# Nanobody changes at the interface with a phage protein

The target is a phage protein from Pseudomonadota.

Target sequence: MSEEIKLIQPAPVLRDETGSFQHPDMPDFDEGDGDKVKAWVAEQGLKVTQARLEYADESVADRYFESGDPDFSYWEPDRPEGEGWFCLAIHDTDDGPVCWWARREVTP

Starting nanobody, numbered sequentially along the chain: QVQLVESGGGMVQPGGSLRLSCAASGFTFSRYDMSWVRRAPGKGPEWVSTIYSEFGLESYAESVEGRFTISRDNAKNTLYLQMNSLKPEDTALYYCAKGAPPYPYLKFEYWGQGTQVTVSS

The predicted pose of the binder on its target:
Amino acid sequence: MSEEIKLIQPAPVLRDETGSFQHPDMPDFDEGDGDKVKAWVAEQGLKVTQARLEYADESVADRYFESGDPDFSYWEPDRPEGEGWFCLAIHDTDDGPVCWWARREVTP
Amino acid sequence: QVQLVESGGGMVQPGGSLRLSCAASGFTFSRYDMSWVRRAPGKGPEWVSTIYSEFGLESYAESVEGRFTISRDNAKNTLYLQMNSLKPEDTALYYCAKGAPPYPYLKFEYWGQGTQVTVSS
């Protein structure tokens, strides 16, 4: 095995006109790819957690869900507590926008 | 109406294992994130683990990372927590909860009645 696994690193969060972002080194995954996503996360040695716009401040959530407008660029997803969290993705879902945060697993 | 019923608790020695189950009904189980939360004697609720509806990704509190495994069976509307290498500090009443933390508080609309886990020598 001659190639090293490329470990994903934090990147600038450059959101598009609606507020979407995908880390440039994150593979494209389709709906139903849960097993592939979990395998990739484990291969990368990452912990993950999710923030949802649905649970944001009421003014932000009301703005998105009452407007019918797909633009969620005004939402700043809550960063998890602790050091080392970086954004993997911000995207819409059937239940509203979500943000995936990742952190490198720390071996004791 | 939403119902969450935990089971599988018991008394074990340190280093032992238990598997908790949570039977869910009254909502579309597969659509929601699901969590385990525990309450030790004299303490407030402590988040343990969440399994997300998107991709089935899992998140764990640092105190249980590497020892506990959350899982779900959407066909059976059942949430599980496999607890290995149990320690006395894991002694608590364990609850199944609909939803995911951490928003500004542990904001779960629905909780089960809990199942007791006691780890003592």
């Amino acid at each position: 095995m001659s190639e090293e696994i490329k470990l994903i690193q934090p990147a600038p969060v450059l959101r598009d006109e609606t507020g979407s972002f995908q880390h440039p080194d994150m593979p494209d995954f389709d709906e139903g790819d849960g097993d592939k996503v979990k395998a990739w996360v484990a291969e990368q040695g990452l912990k993950v957690t999710q923030a949802r716009l649905e649970y944001a401040d009421e003014s932000v959530a009301d703005r998105y869900f009452e407007s019918g407008d797909p633009d969620f660029s005004y939402w700043e997803p809550d960063r998890p507590e602790g050091e080392g969290w970086f954004c993997l993705a911000i995207h819409d879902t059937d239940d509203g926008p979500v943000c995936w945060w990742a952190r490198r697993e720390v071996t004791p | 109406q939403v119902q969450l019923v935990e089971s599988g608790g018991g008394m074990v020695q340190p280093g032992g294992s238990l598997r908790l189950s949570c039977a869910a009904s009254g909502f579309t189980f597969s659509r929601y994130d699901m969590s385990w939360v525990r309450r030790a004697p004299g303490k407030g609720p402590e988040w343990v683990s969440t399994i997300y509806s998107e991709f089935g990704l899992e998140s764990y509190a640092e105190s249980v990372e590497g020892r506990f495994t959350i899982s779900r069976d959407n066909a059976k509307n059942t949430l599980y927590l496999q607890m290995n290498s149990l320690k006395p500090e894991d002694t608590a009443l364990y609850y199944c909860a609909k939803g995911a933390p951490p928003y500004p508080y542990l904001k779960f609309e629905y909780w089960g009645q809990g199942t007791q886990v006691t780890v003592s020598s």

All structures and binding outcomes here are computed predictions, not measurements.

## Trial 1: P101G

The CDR3 change P101G is predicted to improve binding over the starting design and becomes the running best. Neither residue holds a steady target contact, so the benefit is probably indirect, perhaps through a more flexible loop. Elsewhere, binder Phe55 gains packing against target Asp33 and Trp100, although binder Tyr52 and Glu54 give up some contacts.

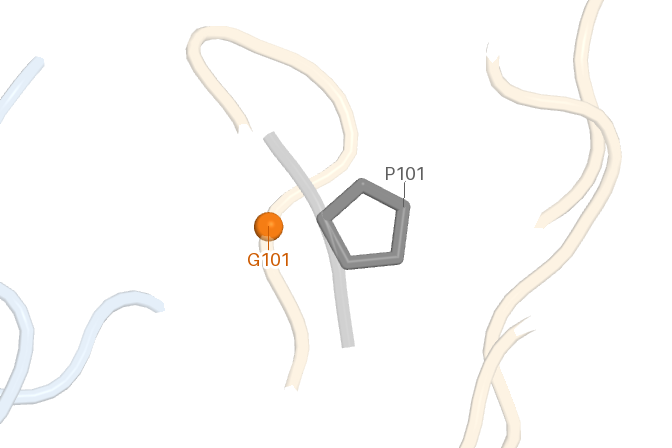
P101G, old side chain in gray and new in orange, with no target residue (blue in other close-ups) near enough to draw. Here and below, any dashes link polar atoms that lie close in one sampled model; the text counts only contacts that most of the models share.

## Trial 2: G99V

G99V, also in CDR3, comes out behind the running best in the prediction. Valine, like glycine, only grazes target Tyr55, so the contacts do not explain the decline.

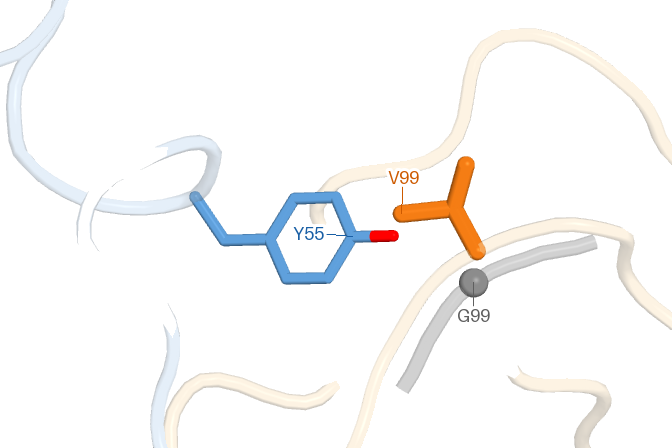
G99V beside target Tyr55.

## Trial 3: F55Y

In CDR2, F55Y leaves predicted binding about the same and is not kept. Phenylalanine lies against target Phe29, Asp30, Asp33, Gly34, Val37 and Trp100, whereas tyrosine retains only Gly34 and Val37. Why the lost packing costs so little is unclear.

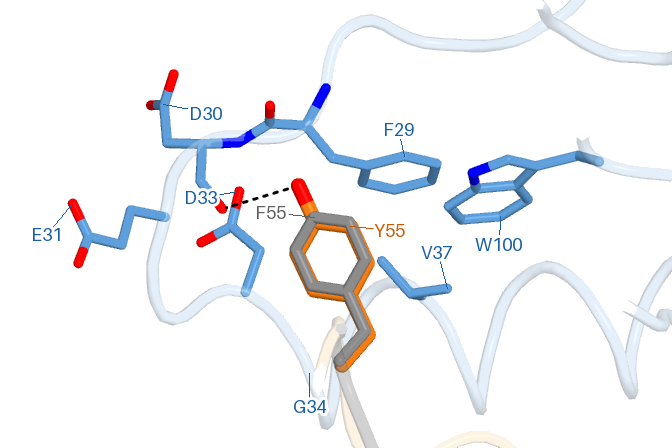
F55Y among target Phe29, Asp30, Gly34, Val37 and Trp100.

## Trial 4: Y52K

Y52K in CDR2 makes a far poorer predicted binder. Tyrosine rests on target strand residues Thr49 and Gln50 and hydrogen-bonds to the Gln50 backbone. The lysine variant cannot be placed reliably, suggesting that a flexible, charged chain is no substitute for the ring.

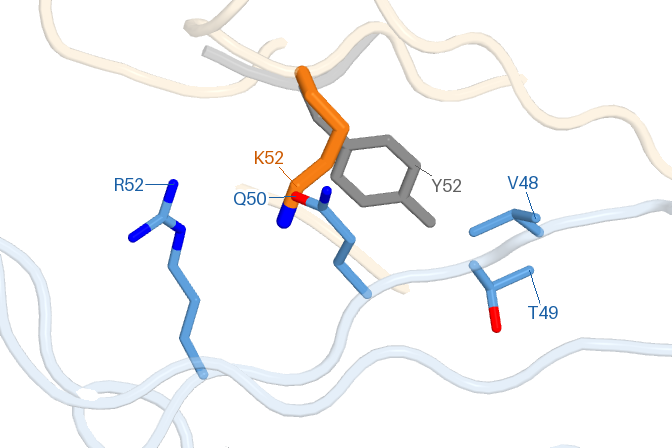
Y52K, overlaid on the earlier design's pose, with target Val48, Thr49, Gln50 and Arg52.

## Trial 5: F55L

F55L is expected to hurt binding severely. Phenylalanine covers the target patch around Val37 and Trp100, while leucine yields no dependable binding geometry. Hydrophobicity alone seems insufficient here, and a flat ring may matter.

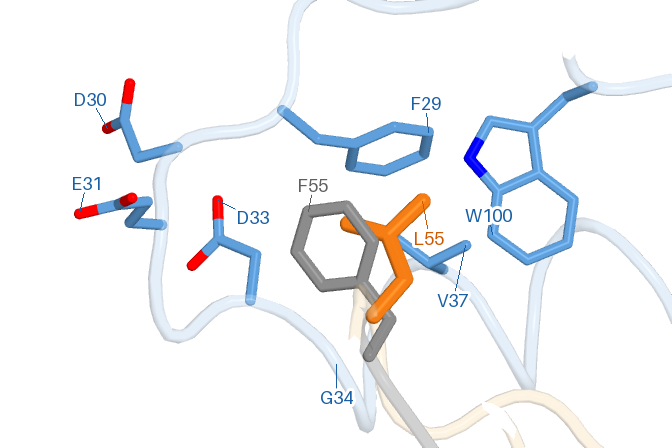
F55L with target Phe29, Gly34, Val37 and Trp100.

## Trial 6: G99K

G99K is predicted to diminish binding. Lysine packs against target Tyr55, which glycine hardly reaches. However, amid gains elsewhere, binder Phe55 loses some packing and binder Gly56 loses its backbone hydrogen bond to target Lys38. Added bulk in CDR3 may shift how CDR2 sits.

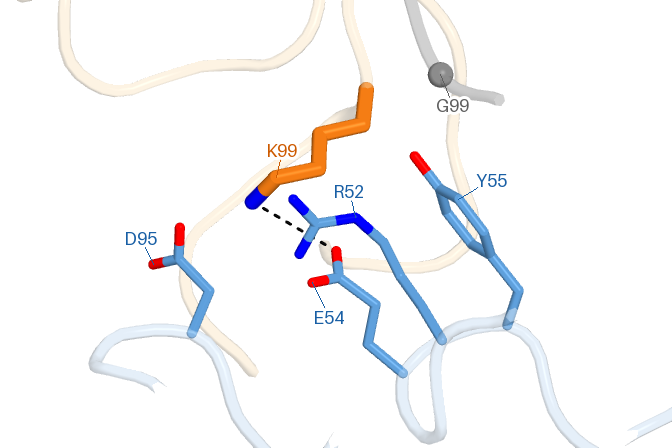
G99K near target Arg52, Glu54, Tyr55 and Asp95.

## Trial 7: R31H

With R31H in CDR1, the design is a poorer predicted binder. Arginine forms a salt bridge with target Asp95, which the shorter, mostly neutral histidine merely brushes. Losing that charge pair is the likeliest cause, though CDR2 contacts also rearrange.

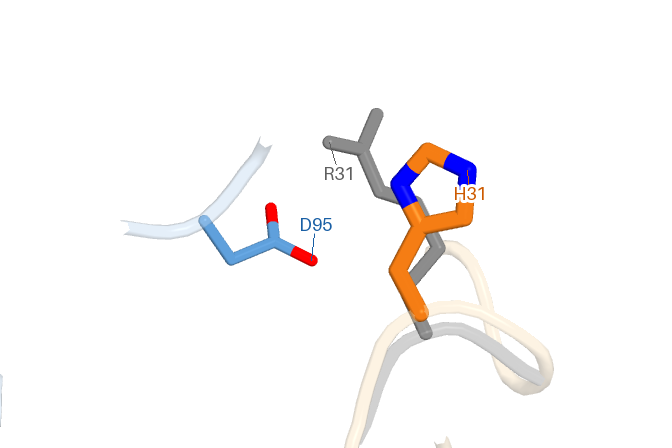
R31H beside target Asp95.

## Trial 8: G56I

The CDR2 change G56I falls far behind in the prediction. Glycine's backbone hydrogen-bonds to target Lys38, and with isoleucine no convincing complex emerges. A branched side chain may crowd the target or strain the loop.

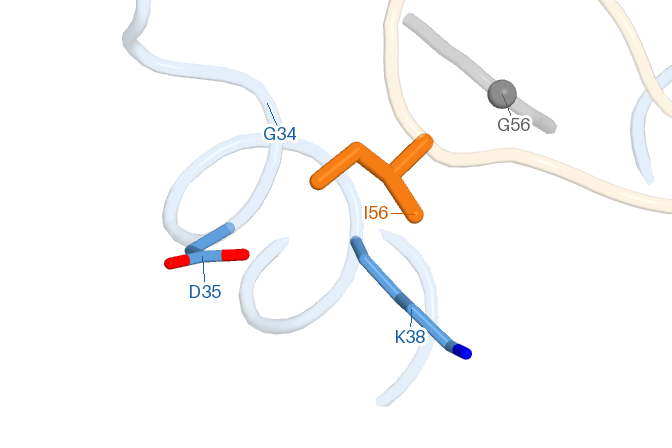
G56I with target Gly34, Asp35 and Lys38.

## Trial 9: G56Q

G56Q is predicted to impair binding greatly. Glutamine packs against target Gly34, but the backbone bond to target Lys38 disappears, and binder Phe55 loses target Asp33 and Gly34. Together with the isoleucine result, this suggests that the loop needs glycine's small size or backbone freedom.

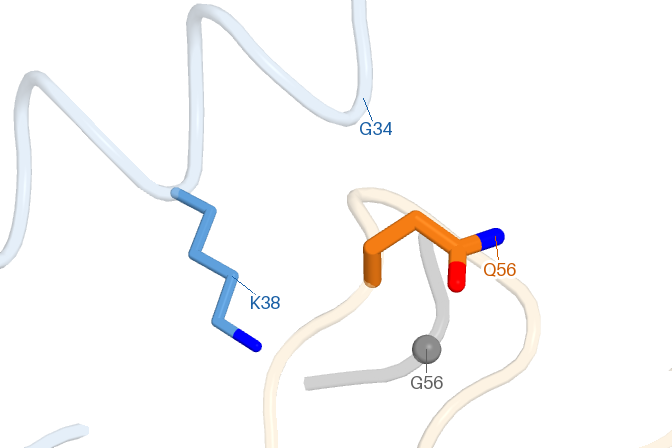
G56Q with target Gly34 and Lys38.

## Trial 10: E54L

E54L in CDR2 is expected to help binding, and the running best becomes P101G+E54L. Glutamate hydrogen-bonds to target His91 and Trp100, whereas leucine nestles against target Gln50, Val98 and Trp100. This partly nonpolar site plausibly suits leucine because hydrogen bonds do not always repay the cost of stripping water from a carboxylate.

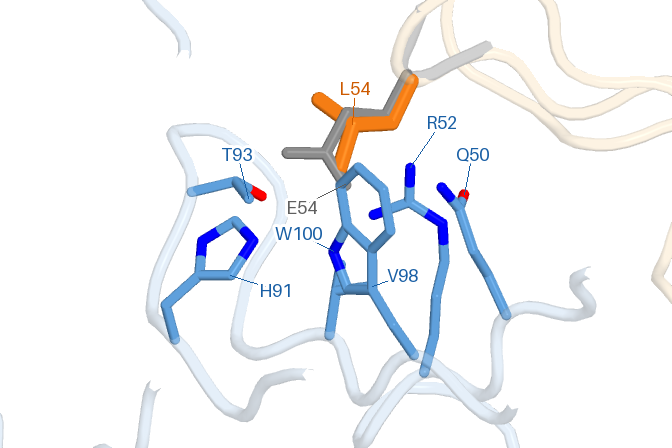
E54L among target Gln50, His91, Val98 and Trp100.

## Trial 11: F55Y

Now made beside binder Leu54, F55Y is predicted to boost binding, giving P101G+E54L+F55Y as the running best. Tyrosine preserves the ring's packing against target Asp33, Gly34, Val37 and Trp100, and trades packing against target Asp30 for a hydrogen bond to its backbone. Only E54L separates this trial from the neutral third one, so leucine may let the ring settle where its hydroxyl finds a partner.

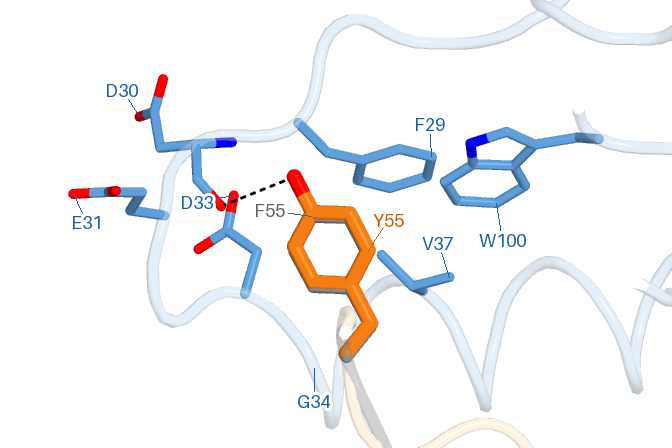
F55Y with target Asp30, Asp33, Gly34, Val37 and Trp100.

## Trial 12: G99V

Repeated on the new running best, G99V again gives a poorer predicted binder. Valine now packs against target Tyr55, which glycine only skims, and binder Pro102 joins it. Binder Ala100, however, loses that ring, and binder Tyr105 loses target Asp78. Every substitution tried at position 99 is consistent with CDR3 accommodating extra bulk badly there.

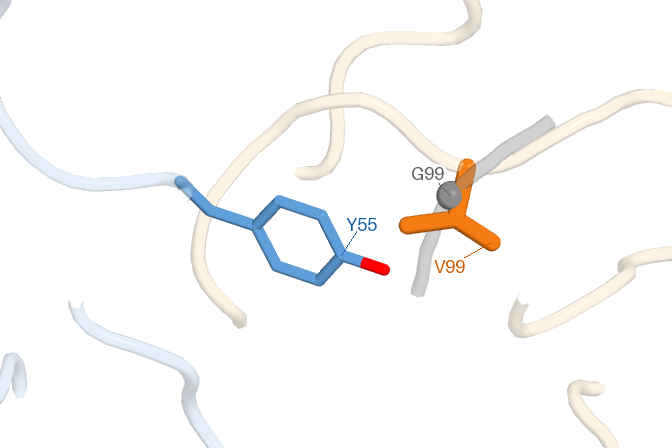
G99V next to target Tyr55.

## Trial 13: Y105H

Y105H in CDR3 comes out roughly level in the prediction, so tyrosine stays. Both rings lean on target Asp78, which suggests that this contact does not depend on the tyrosine hydroxyl.

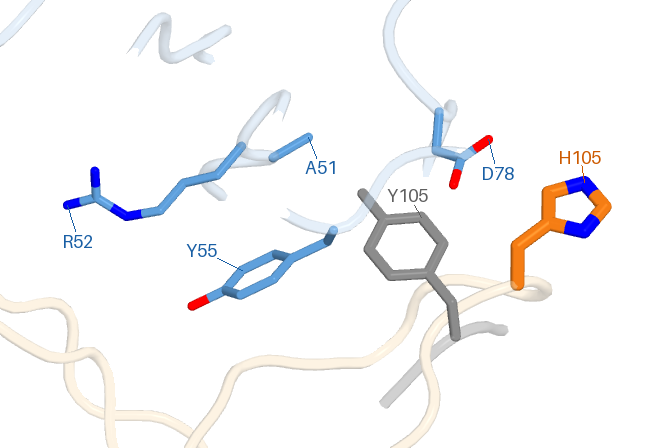
Y105H with target Ala51, Arg52, Tyr55 and Asp78.

## Trial 14: Y55W

In the binder's CDR2, Y55W is predicted to diminish binding sharply. Tryptophan keeps the hydrogen bond to target Asp30 and reaches target Met26, Phe29 and Glu31, while leaving target Asp33. Meanwhile, hydrogen bonds vanish between binder Asp33 and target Tyr55 and between binder Ser53 and target Arg52. The larger ring may win its contacts by displacing its neighbours.

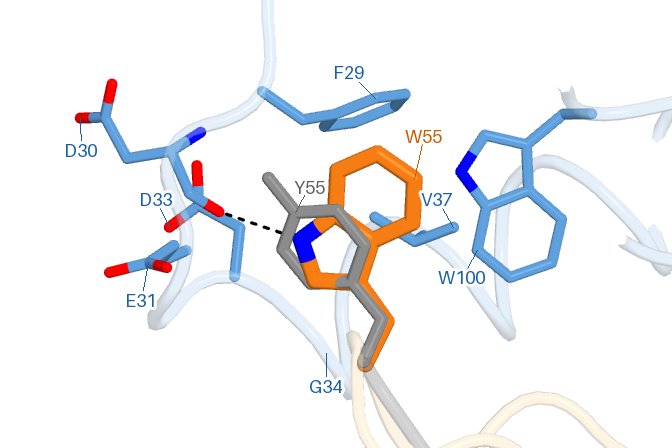
Y55W among target Phe29, Asp30, Glu31, Val37 and Trp100.

## Trial 15: A100S

The CDR3 change A100S is expected to hurt binding. Serine sits against target Tyr55 as alanine does, but binder Asp33 loses its hydrogen bond to that tyrosine. The new hydroxyl may disturb local hydrogen bonding where a methyl group does not.

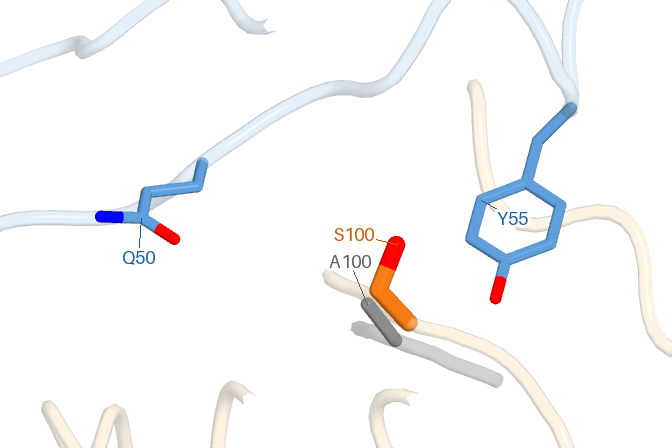
A100S with target Gln50 and Tyr55.

## Trial 16: S59P

S59P in CDR2 yields a much poorer predicted binder. Serine makes only glancing contact with target Val48 and Thr49, yet the proline variant has no trustworthy placement. Since proline restricts the backbone and lacks an amide hydrogen, local distortion is a likelier cause than lost contact.

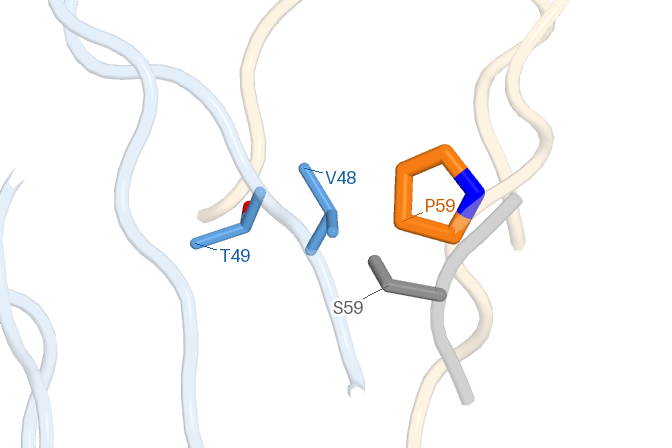
S59P beside target Val48 and Thr49.

## P101G+E54L+F55Y and what the target wants

The best design overall carries P101G+E54L+F55Y. It is a far better predicted binder than the start, with moderate confidence in its modelled interface.

Final sequence: QVQLVESGGGMVQPGGSLRLSCAASGFTFSRYDMSWVRRAPGKGPEWVSTIYSLYGLESYAESVEGRFTISRDNAKNTLYLQMNSLKPEDTALYYCAKGAGPYPYLKFEYWGQGTQVTVSS

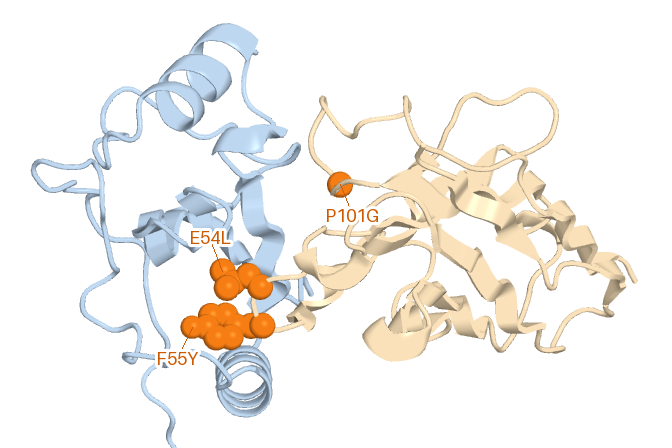
The final complex, with the target pale blue, the binder pale orange and side chains that differ from the start as orange spheres.

The predictions favor an interface centred on the binder's CDR2. Tyr52 lies along target Thr49 and Gln50, while binder Leu54, Tyr55 and Leu57 gather around target Trp100. Position 54 does better nonpolar than acidic, and position 55 prefers a six-membered aromatic ring, with tyrosine ahead once Leu54 is present.

Around this core, binder Arg31 pairs with target Asp95, and the small, nonpolar binder Ala100 meets target Tyr55. Binder Asp33 and Glu65 form salt bridges with target Arg52 and Lys47 respectively, and binder Tyr103 packs broadly around target Pro80 and Trp101, though these three binder positions are untested. Binder position 105 accepts either tyrosine or histidine.

The predictions also favor glycine at binder positions 56, 99 and 101. They argue against histidine at 31 and serine at 100, and most strongly against lysine at 52, leucine or tryptophan at 55, bulk at 56 and proline at 59.